Side-chain preferences at a minibinder interface with MsrB

The binder covered a surface of peptide methionine sulfoxide reductase MsrB formed largely by loops and strands, where aromatic and other nonpolar side chains lay among charged residues and exposed backbone. The starting design, a 64-residue minibinder, met this surface mainly through its third helix, with further contacts from its second helix and C-terminus.

Target sequence: MDKVQKTDEEWRRELTAEQYHVTREKGTERPFSGEYDKTKETGTYLCVACGNPLFTSETKFDSGSGWPSFSAPLSQESVRTEEDDKLFMRRTEVLCSRCDAHLGHVFDDGPQPTGQRYCMNSVALKLEKEGEKK

Starting binder sequence: DKDLKDFLKDFKKEVKKLKKQGKKEEIEKLVKKKYKIAKKLAKNRKDRRIMNDFYEELIAILDN

Folding the sequences together gives this model.
């Protein structure tokens, strides 16, 4: 997969302030505030920064957390993970594999069969609705 | 489970109060102390889910 690399200045010009804060500064949107928390439409969730396909609506589930949640990524190549120790708790950070945008975190408290819960910021995603793809 | 939820409710209130007062260093000390206590109260898989959600909520409070 070809990487997308841009300067901070380039990202600031292309992203809204909120998108930049979440994807480039590892911010966390407020729970129950995101566009996709309760979305049920069919489609593909793309990285808002670079358009990389990340999740399908078929793995989306209502976790009750206030953030959109997925049981698996679109493919193993869609995202990558890093360990994160913010506030003395280790979490597994999820990044876009193409542009390294911060997306959210994955937990092992999710539904079967994967056992995974990809807890994503809506601000980092863009839903491509099924009728919009060709 | 109930003991954990009650503890976290009070913990969250304390964080929000300190944030309103702009006392960031005190928030860090409070979180370090109280999170250890919360981990000891977390006894099962359901409690772990509660802890994960709470931690994300704390991060969101501090970020916004």
């Amino acid at each position: 997969m070809d990487k997308v690399q841009k300067t901070d200045e380039e990202w600031r010009r292309e992203l809204t302030a909120e998108q930049y804060h979440v994807t480039r500064e590892k911010g966390t949107e407020r729970p129950f505030s995101g566009e996709y928390d309760k979305t049920k439409e069919t489609g593909t969730y793309l990285c808002v920064a670079c358009g990389n396909p990340l999740f399908t609506s078929e793995t989306k589930f209502d976790s009750g957390s206030g953030w959109p949640s997925f049981s698996a990524p679109l493919s193993q190549e869609s995202v990558r993970t890093e360990e994160d120790d913010k506030l003395f708790m280790r979490r597994t950070e999820v990044l876009c594999s193409r542009c390294d945008a911060h997306l959210g975190h994955v937990f092992d408290d999710g539904p079967q069969p994967t056992g995974q819960r990809y807890c994503m910021n809506s601000v980092a995603l863009k839903l491509e609705k099924e009728g919009e793809k060709k | 489970d109930k003991d954990l939820k009650d503890f976290l409710k009070d913990f969250k209130k304390e964080v929000k109060k300190l944030k309103k007062q702009g006392k960031k260093e005190e928030i860090e000390k409070l979180v370090k102390k109280k999170y250890k206590i919360a981990k000891k109260l977390a006894k099962n898989r359901k409690d772990r889910r509660i802890m994960n959600d709470f931690y994300e909520e704390l991060i969101a409070i501090l970020d916004n």

All structures described here, and every gain, loss or absence of change, were estimated by computation and not measured. Each trial introduced mutations into the working design, meaning the best binder found up to that point, and was judged against it.

1. Y55L strengthened the modelled interaction and entered the working design. On helix 3, the tyrosine had hydrogen-bonded to the backbone of target K86 and L87 and rested against L87, M89 and R91. Leucine kept only the M89 and R91 contacts, while binder E28 and V31 on helix 2 reached target L87 and M89, respectively. The smaller side chain may have let helix 2 settle against this nonpolar loop, outweighing the lost hydrogen bonds.

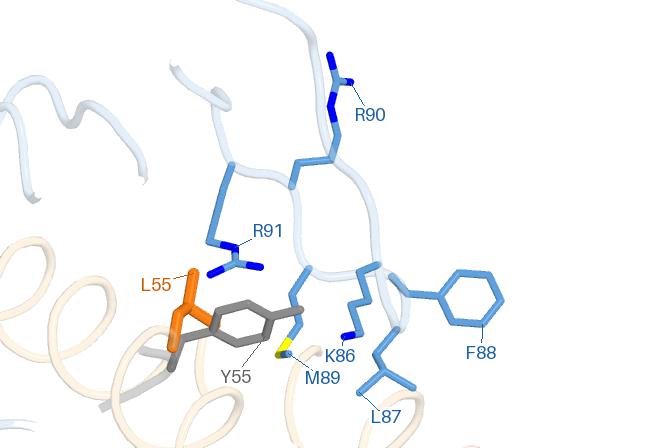
Y55L is shown with the old side chain in gray, the new one in orange and target residues, including K86, L87, M89 and R91, in blue. Only one of the repeated predictions is pictured each time, with dashes for its possible hydrogen bonds; the discussion ignores those that don't recur across predictions.

2. L58A+N64D made the modelled interaction much weaker and was discarded. Binder L58 on helix 3 had lain against target M89, and the terminal N64 had touched target R30 and hydrogen-bonded to the T28 backbone. The mutant could not be placed reliably on the target, so its contacts offered no explanation.

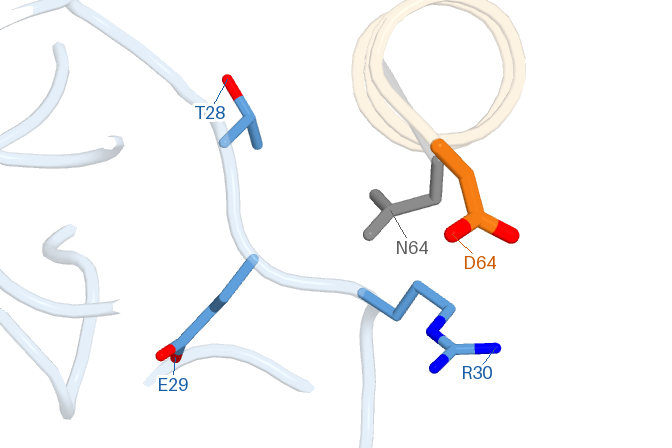
N64D is shown beside target T28, E29 and R30.

3. With I59D+A60S, the modelled interaction grew stronger, and both helix 3 mutations were kept. Isoleucine had touched target K86 and M89, whereas aspartate met T28 and formed salt bridges with K86 and R91. Serine added a hydrogen bond to the target E29 backbone where alanine had made only glancing contact. Both polar groups plausibly suited their surroundings better, although their contributions were not separated.

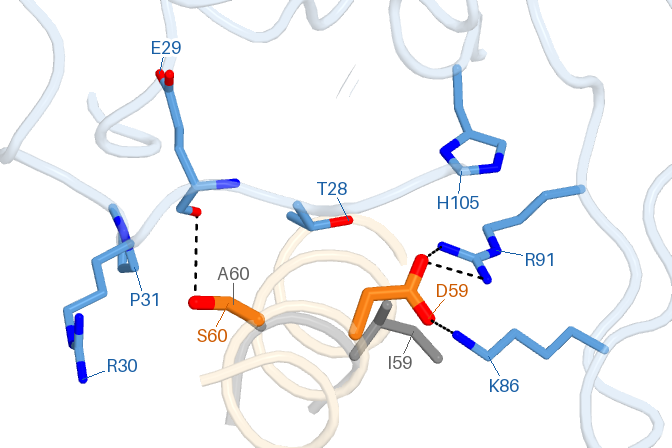
I59D+A60S is shown with target T28, E29, K86 and R91.

4. D53Y+L55D greatly weakened the modelled interaction and was rejected. No dependable bound arrangement emerged. Tyrosine removed the charge that had paired binder D53 with target R117, and aspartate replaced the leucine lying against target M89 and R91. Either the loss of a salt bridge or a charge beside methionine could have been responsible.

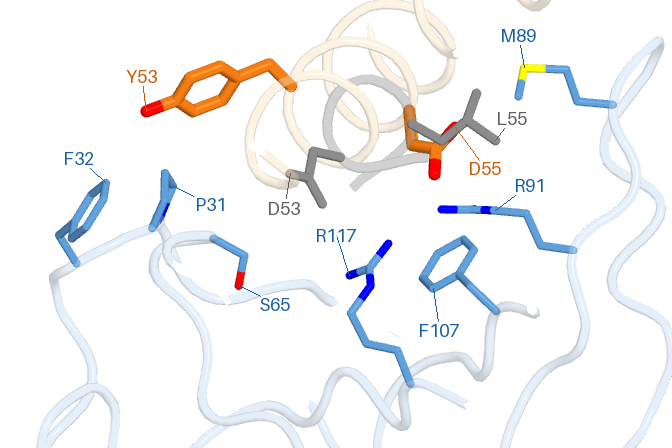
D53Y+L55D appears among target S65, M89, R91 and R117.

5. N52I+D63N left the modelled interaction far weaker and was not retained. On helix 3, isoleucine preserved contact with target F107 but could not reproduce the hydrogen bond from binder N52 to target D109. At position 63, asparagine made a backbone hydrogen bond to target H21 but lost the aspartate's contacts with G27 and the T28 backbone. Polar contacts at either site may have mattered.

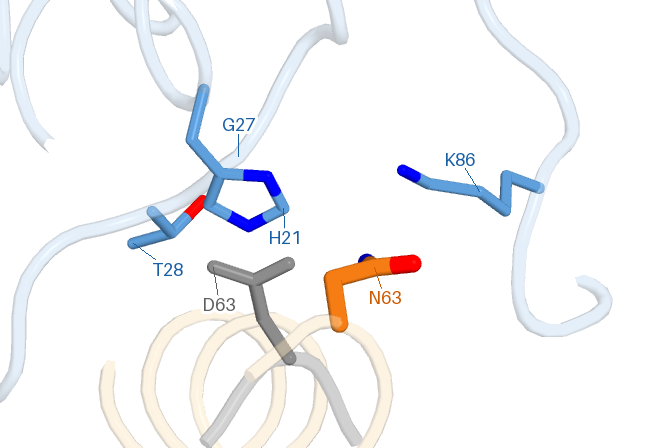
D63N is shown near target H21, G27 and T28.

6. S60T sharply weakened the modelled interaction, so serine stayed. Threonine pressed against target T28 and P31 and lacked the hydrogen bond to the E29 backbone. Nearby, binder D63 lost its contacts with target G27 and T28, and binder N64 lost target R30. The extra methyl group probably crowded this loop and displaced the end of the helix.

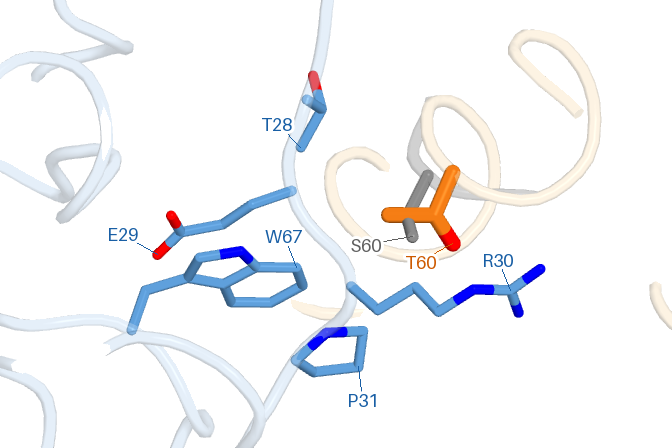
S60T is shown with target T28, E29, R30 and P31.

7. E56M left the modelled interaction essentially unchanged and was not adopted. The helix 3 glutamate had contacted target W67, H105 and F107, with a salt bridge to R91 and a hydrogen bond to H105. Methionine gave up both polar links but kept the ring contacts and reached target C119. Added nonpolar contact, or a new salt bridge from binder R48 to target D108, may have compensated.

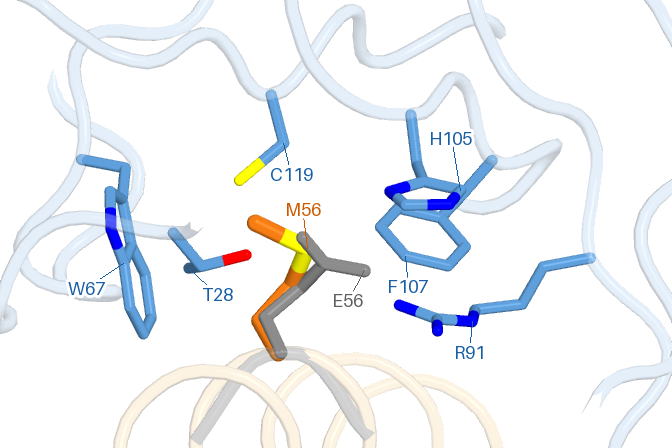
E56M appears among target W67, R91, H105, F107 and C119.

8. After E56D+D59Y, the modelled interaction was much weaker, and the pair was dropped. The shorter D56 still paired with target R91 but no longer reached H105. Y59 lay against target K86, M89 and R91 and hydrogen-bonded to the K86 backbone, at the expense of the aspartate's salt bridges. Lost charge pairing was a plausible cause, though shortening residue 56 could also have contributed.

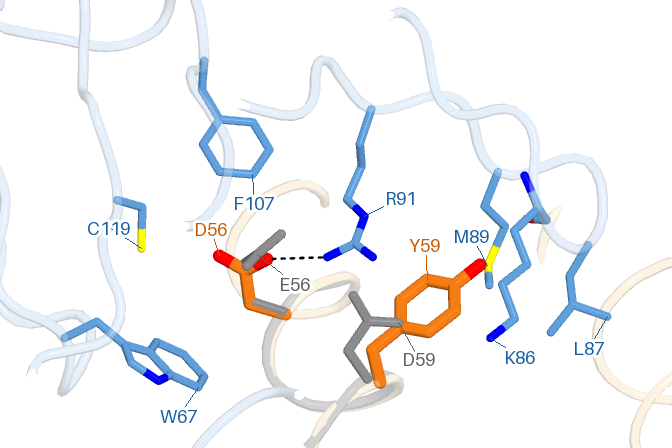
E56D+D59Y is shown with target W67, K86, M89, R91 and F107.

9. L55I made no appreciable difference to the modelled interaction, and leucine remained. Isoleucine touched target M89 and R91 just as leucine had, suggesting that this site accepted either branching pattern in an aliphatic side chain of this size.

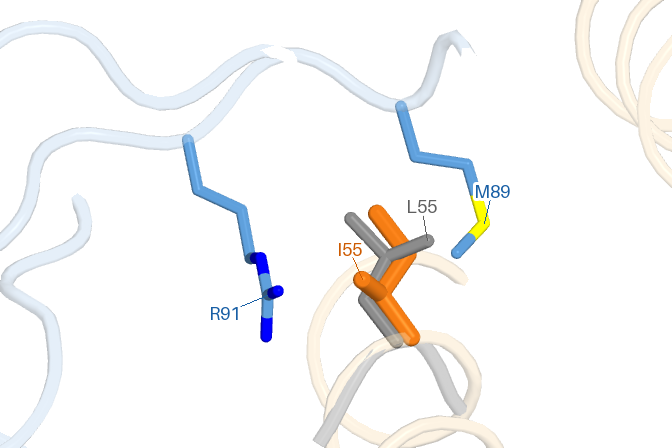
L55I is shown beside target M89 and R91.

10. K32F+N64Y weakened the modelled interaction and was set aside. On helix 2, phenylalanine contacted target F88 as lysine had. The terminal tyrosine touched target R30 but lost the hydrogen bond to the T28 backbone, and binder S60 lost its bond to target E29. These changes pointed toward the C-terminus, without excluding an effect of K32F.

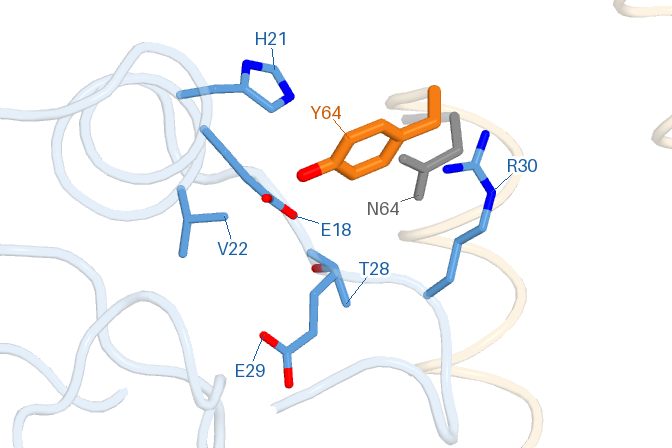
N64Y appears with target H21, T28, E29 and R30.

11. L4V+D63T produced a stronger modelled interaction, and both mutations joined the working design. Neither residue at position 4, on helix 1, made steady target contact. T63 preserved the contact with target G27 and the hydrogen bond to the T28 backbone, and bonded to H21 through its own backbone. Binder S60 also gained contact with target T28. Threonine may have fitted this loop better, but an indirect effect of L4V remained possible.

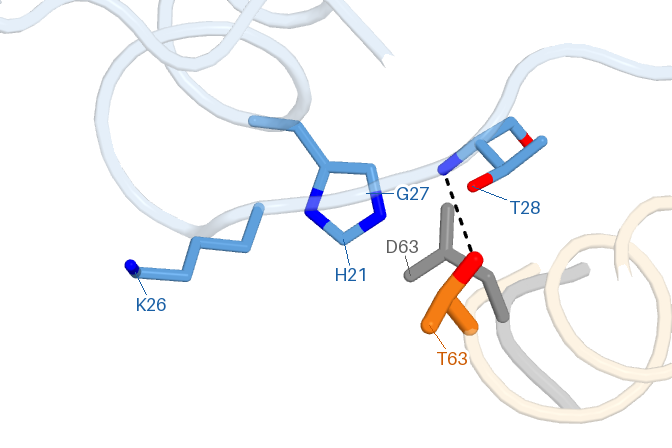
D63T is shown with target H21, K26, G27 and T28.

12. With N52L+N64D, the modelled interaction became far weaker, and neither mutation was kept. Leucine retained target F107 but lost the hydrogen bond to D109, as isoleucine had. D64 made no lasting contact, and binder S60 and T63 lost their bonds to the target E29 and T28 backbone. Neither replacement offered asparagine's side-chain hydrogen-bond donor, which may explain the decline.

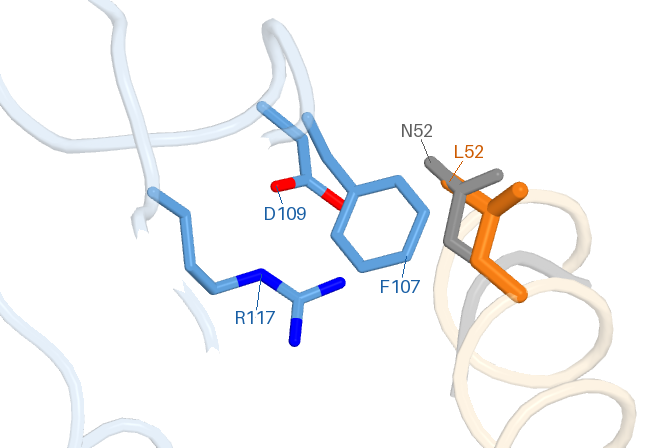
N52L is shown near target F107, D109 and R117.

13. V31F+E57V had a neutral effect on the modelled interaction and was not carried forward. F31 added target F88 to valine's contact with M89, but binder K32 and Y35 lost their contacts with those residues. On helix 3, V57 touched target W67 as glutamate had. Helix 2 appeared to have redistributed its contacts with little net gain.

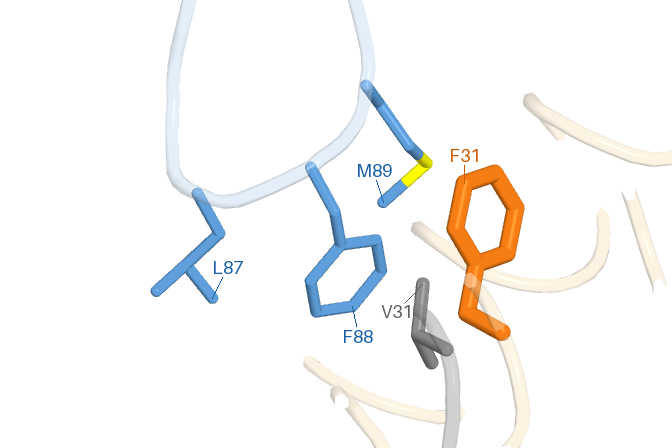
V31F appears beside target L87, F88 and M89.

14. Under K32A+E56Q, the modelled interaction held about steady, and the working design stood. Alanine still touched target F88. Glutamine kept the contacts with target W67, H105 and F107 and replaced the R91 salt bridge with a hydrogen bond. Together with E56M, this suggested that reach mattered more than charge at position 56.

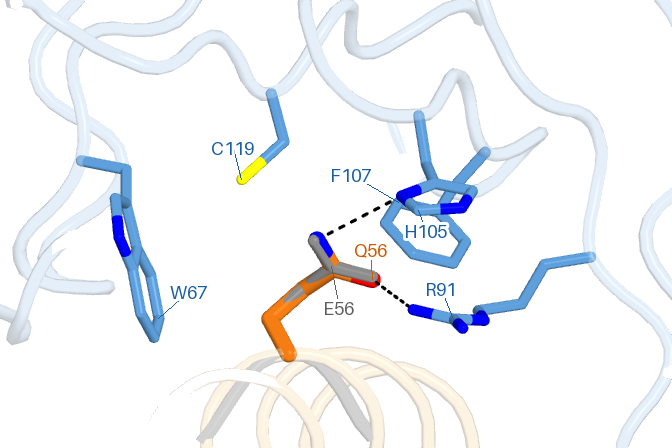
E56Q is shown among target W67, R91, H105 and F107.

15. D59Q+N64K weakened the modelled interaction greatly and was rejected. Glutamine exchanged the salt bridges to target K86 and R91 for hydrogen bonds to R91 and the K26 backbone. Lysine lost the bond to the target T28 backbone and brought a positive charge close to R30. Both changes probably worsened the electrostatic match.

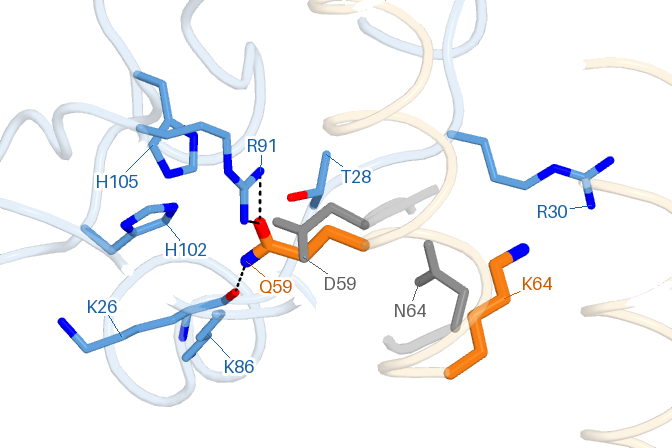
D59Q+N64K is shown with target K26, T28, R30, K86 and R91.

16. Y35V+R45K left the modelled interaction much as it was and was not adopted. Valine on helix 2 maintained the tyrosine's contact with target M89, while neither residue at position 45 on helix 3 engaged the target steadily. The aromatic ring at position 35 therefore seemed dispensable.

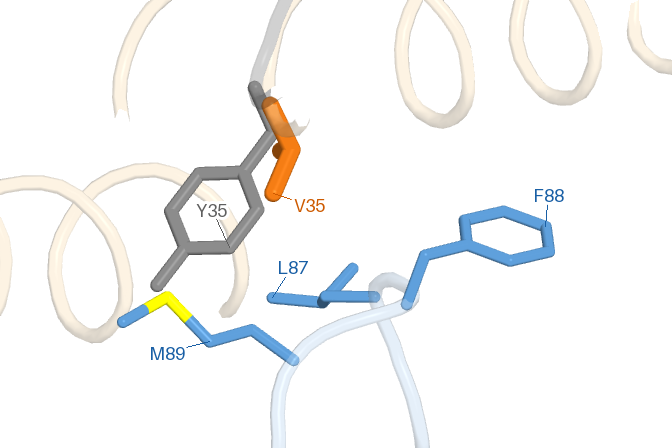
Y35V is shown near target L87, F88 and M89.

17. L58A+L62S gave a much weaker modelled interaction and was discarded. Alanine lost the leucine's contact with target M89, while position 62 only grazed target L87 before and after. Binder V31 also lost target M89, and binder R49 lost its salt bridge to target D109. Removing both helix 3 leucines may have loosened the binder's own packing as well as the interface.

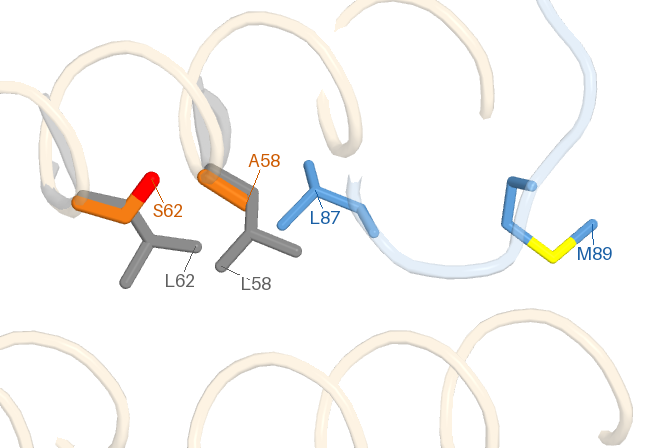
L58A+L62S appears with target L87 and M89.

The best design overall carried L4V+Y55L+I59D+A60S+D63T. Its modelled interaction was much stronger than that of the starting design, and its interface was predicted with confidence.

Final binder sequence: DKDVKDFLKDFKKEVKKLKKQGKKEEIEKLVKKKYKIAKKLAKNRKDRRIMNDFLEELDSILTN

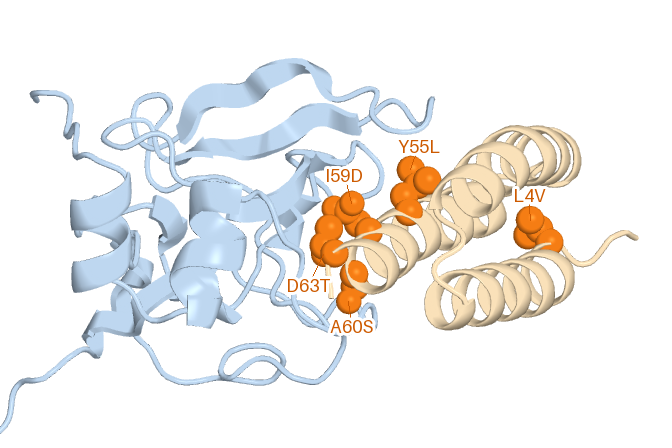
The final complex is shown with the target in pale blue, the binder in pale orange and the side chains that differ from the start as orange spheres.

Taken together, the predictions favored an interface carried by helix 3. Against target M89, they preferred leucine or isoleucine at binder position 55 and supported keeping L58. They favored aspartate at 59, facing target K86 and R91, and supported keeping D53 opposite target R117 and N52 opposite target D109, which also paired with binder R49. Position 56 accepted glutamate, glutamine or methionine, each long enough to reach target W67, H105 and F107. Along the target backbone from G27 to E29, the favored arrangement was a set of compact hydrogen-bonding residues, binder S60, T63 and N64. Binder positions 31, 32, 35 and 57 appeared more permissive.

The predictions argued against added bulk at 60, aliphatic residues at 52, loss of negative charge at 53 or 59, aspartate at 55, truncation of L58 and replacement of N64. Of these cautions, only the first rested on an isolated mutation, and the rest were inferred from pairs.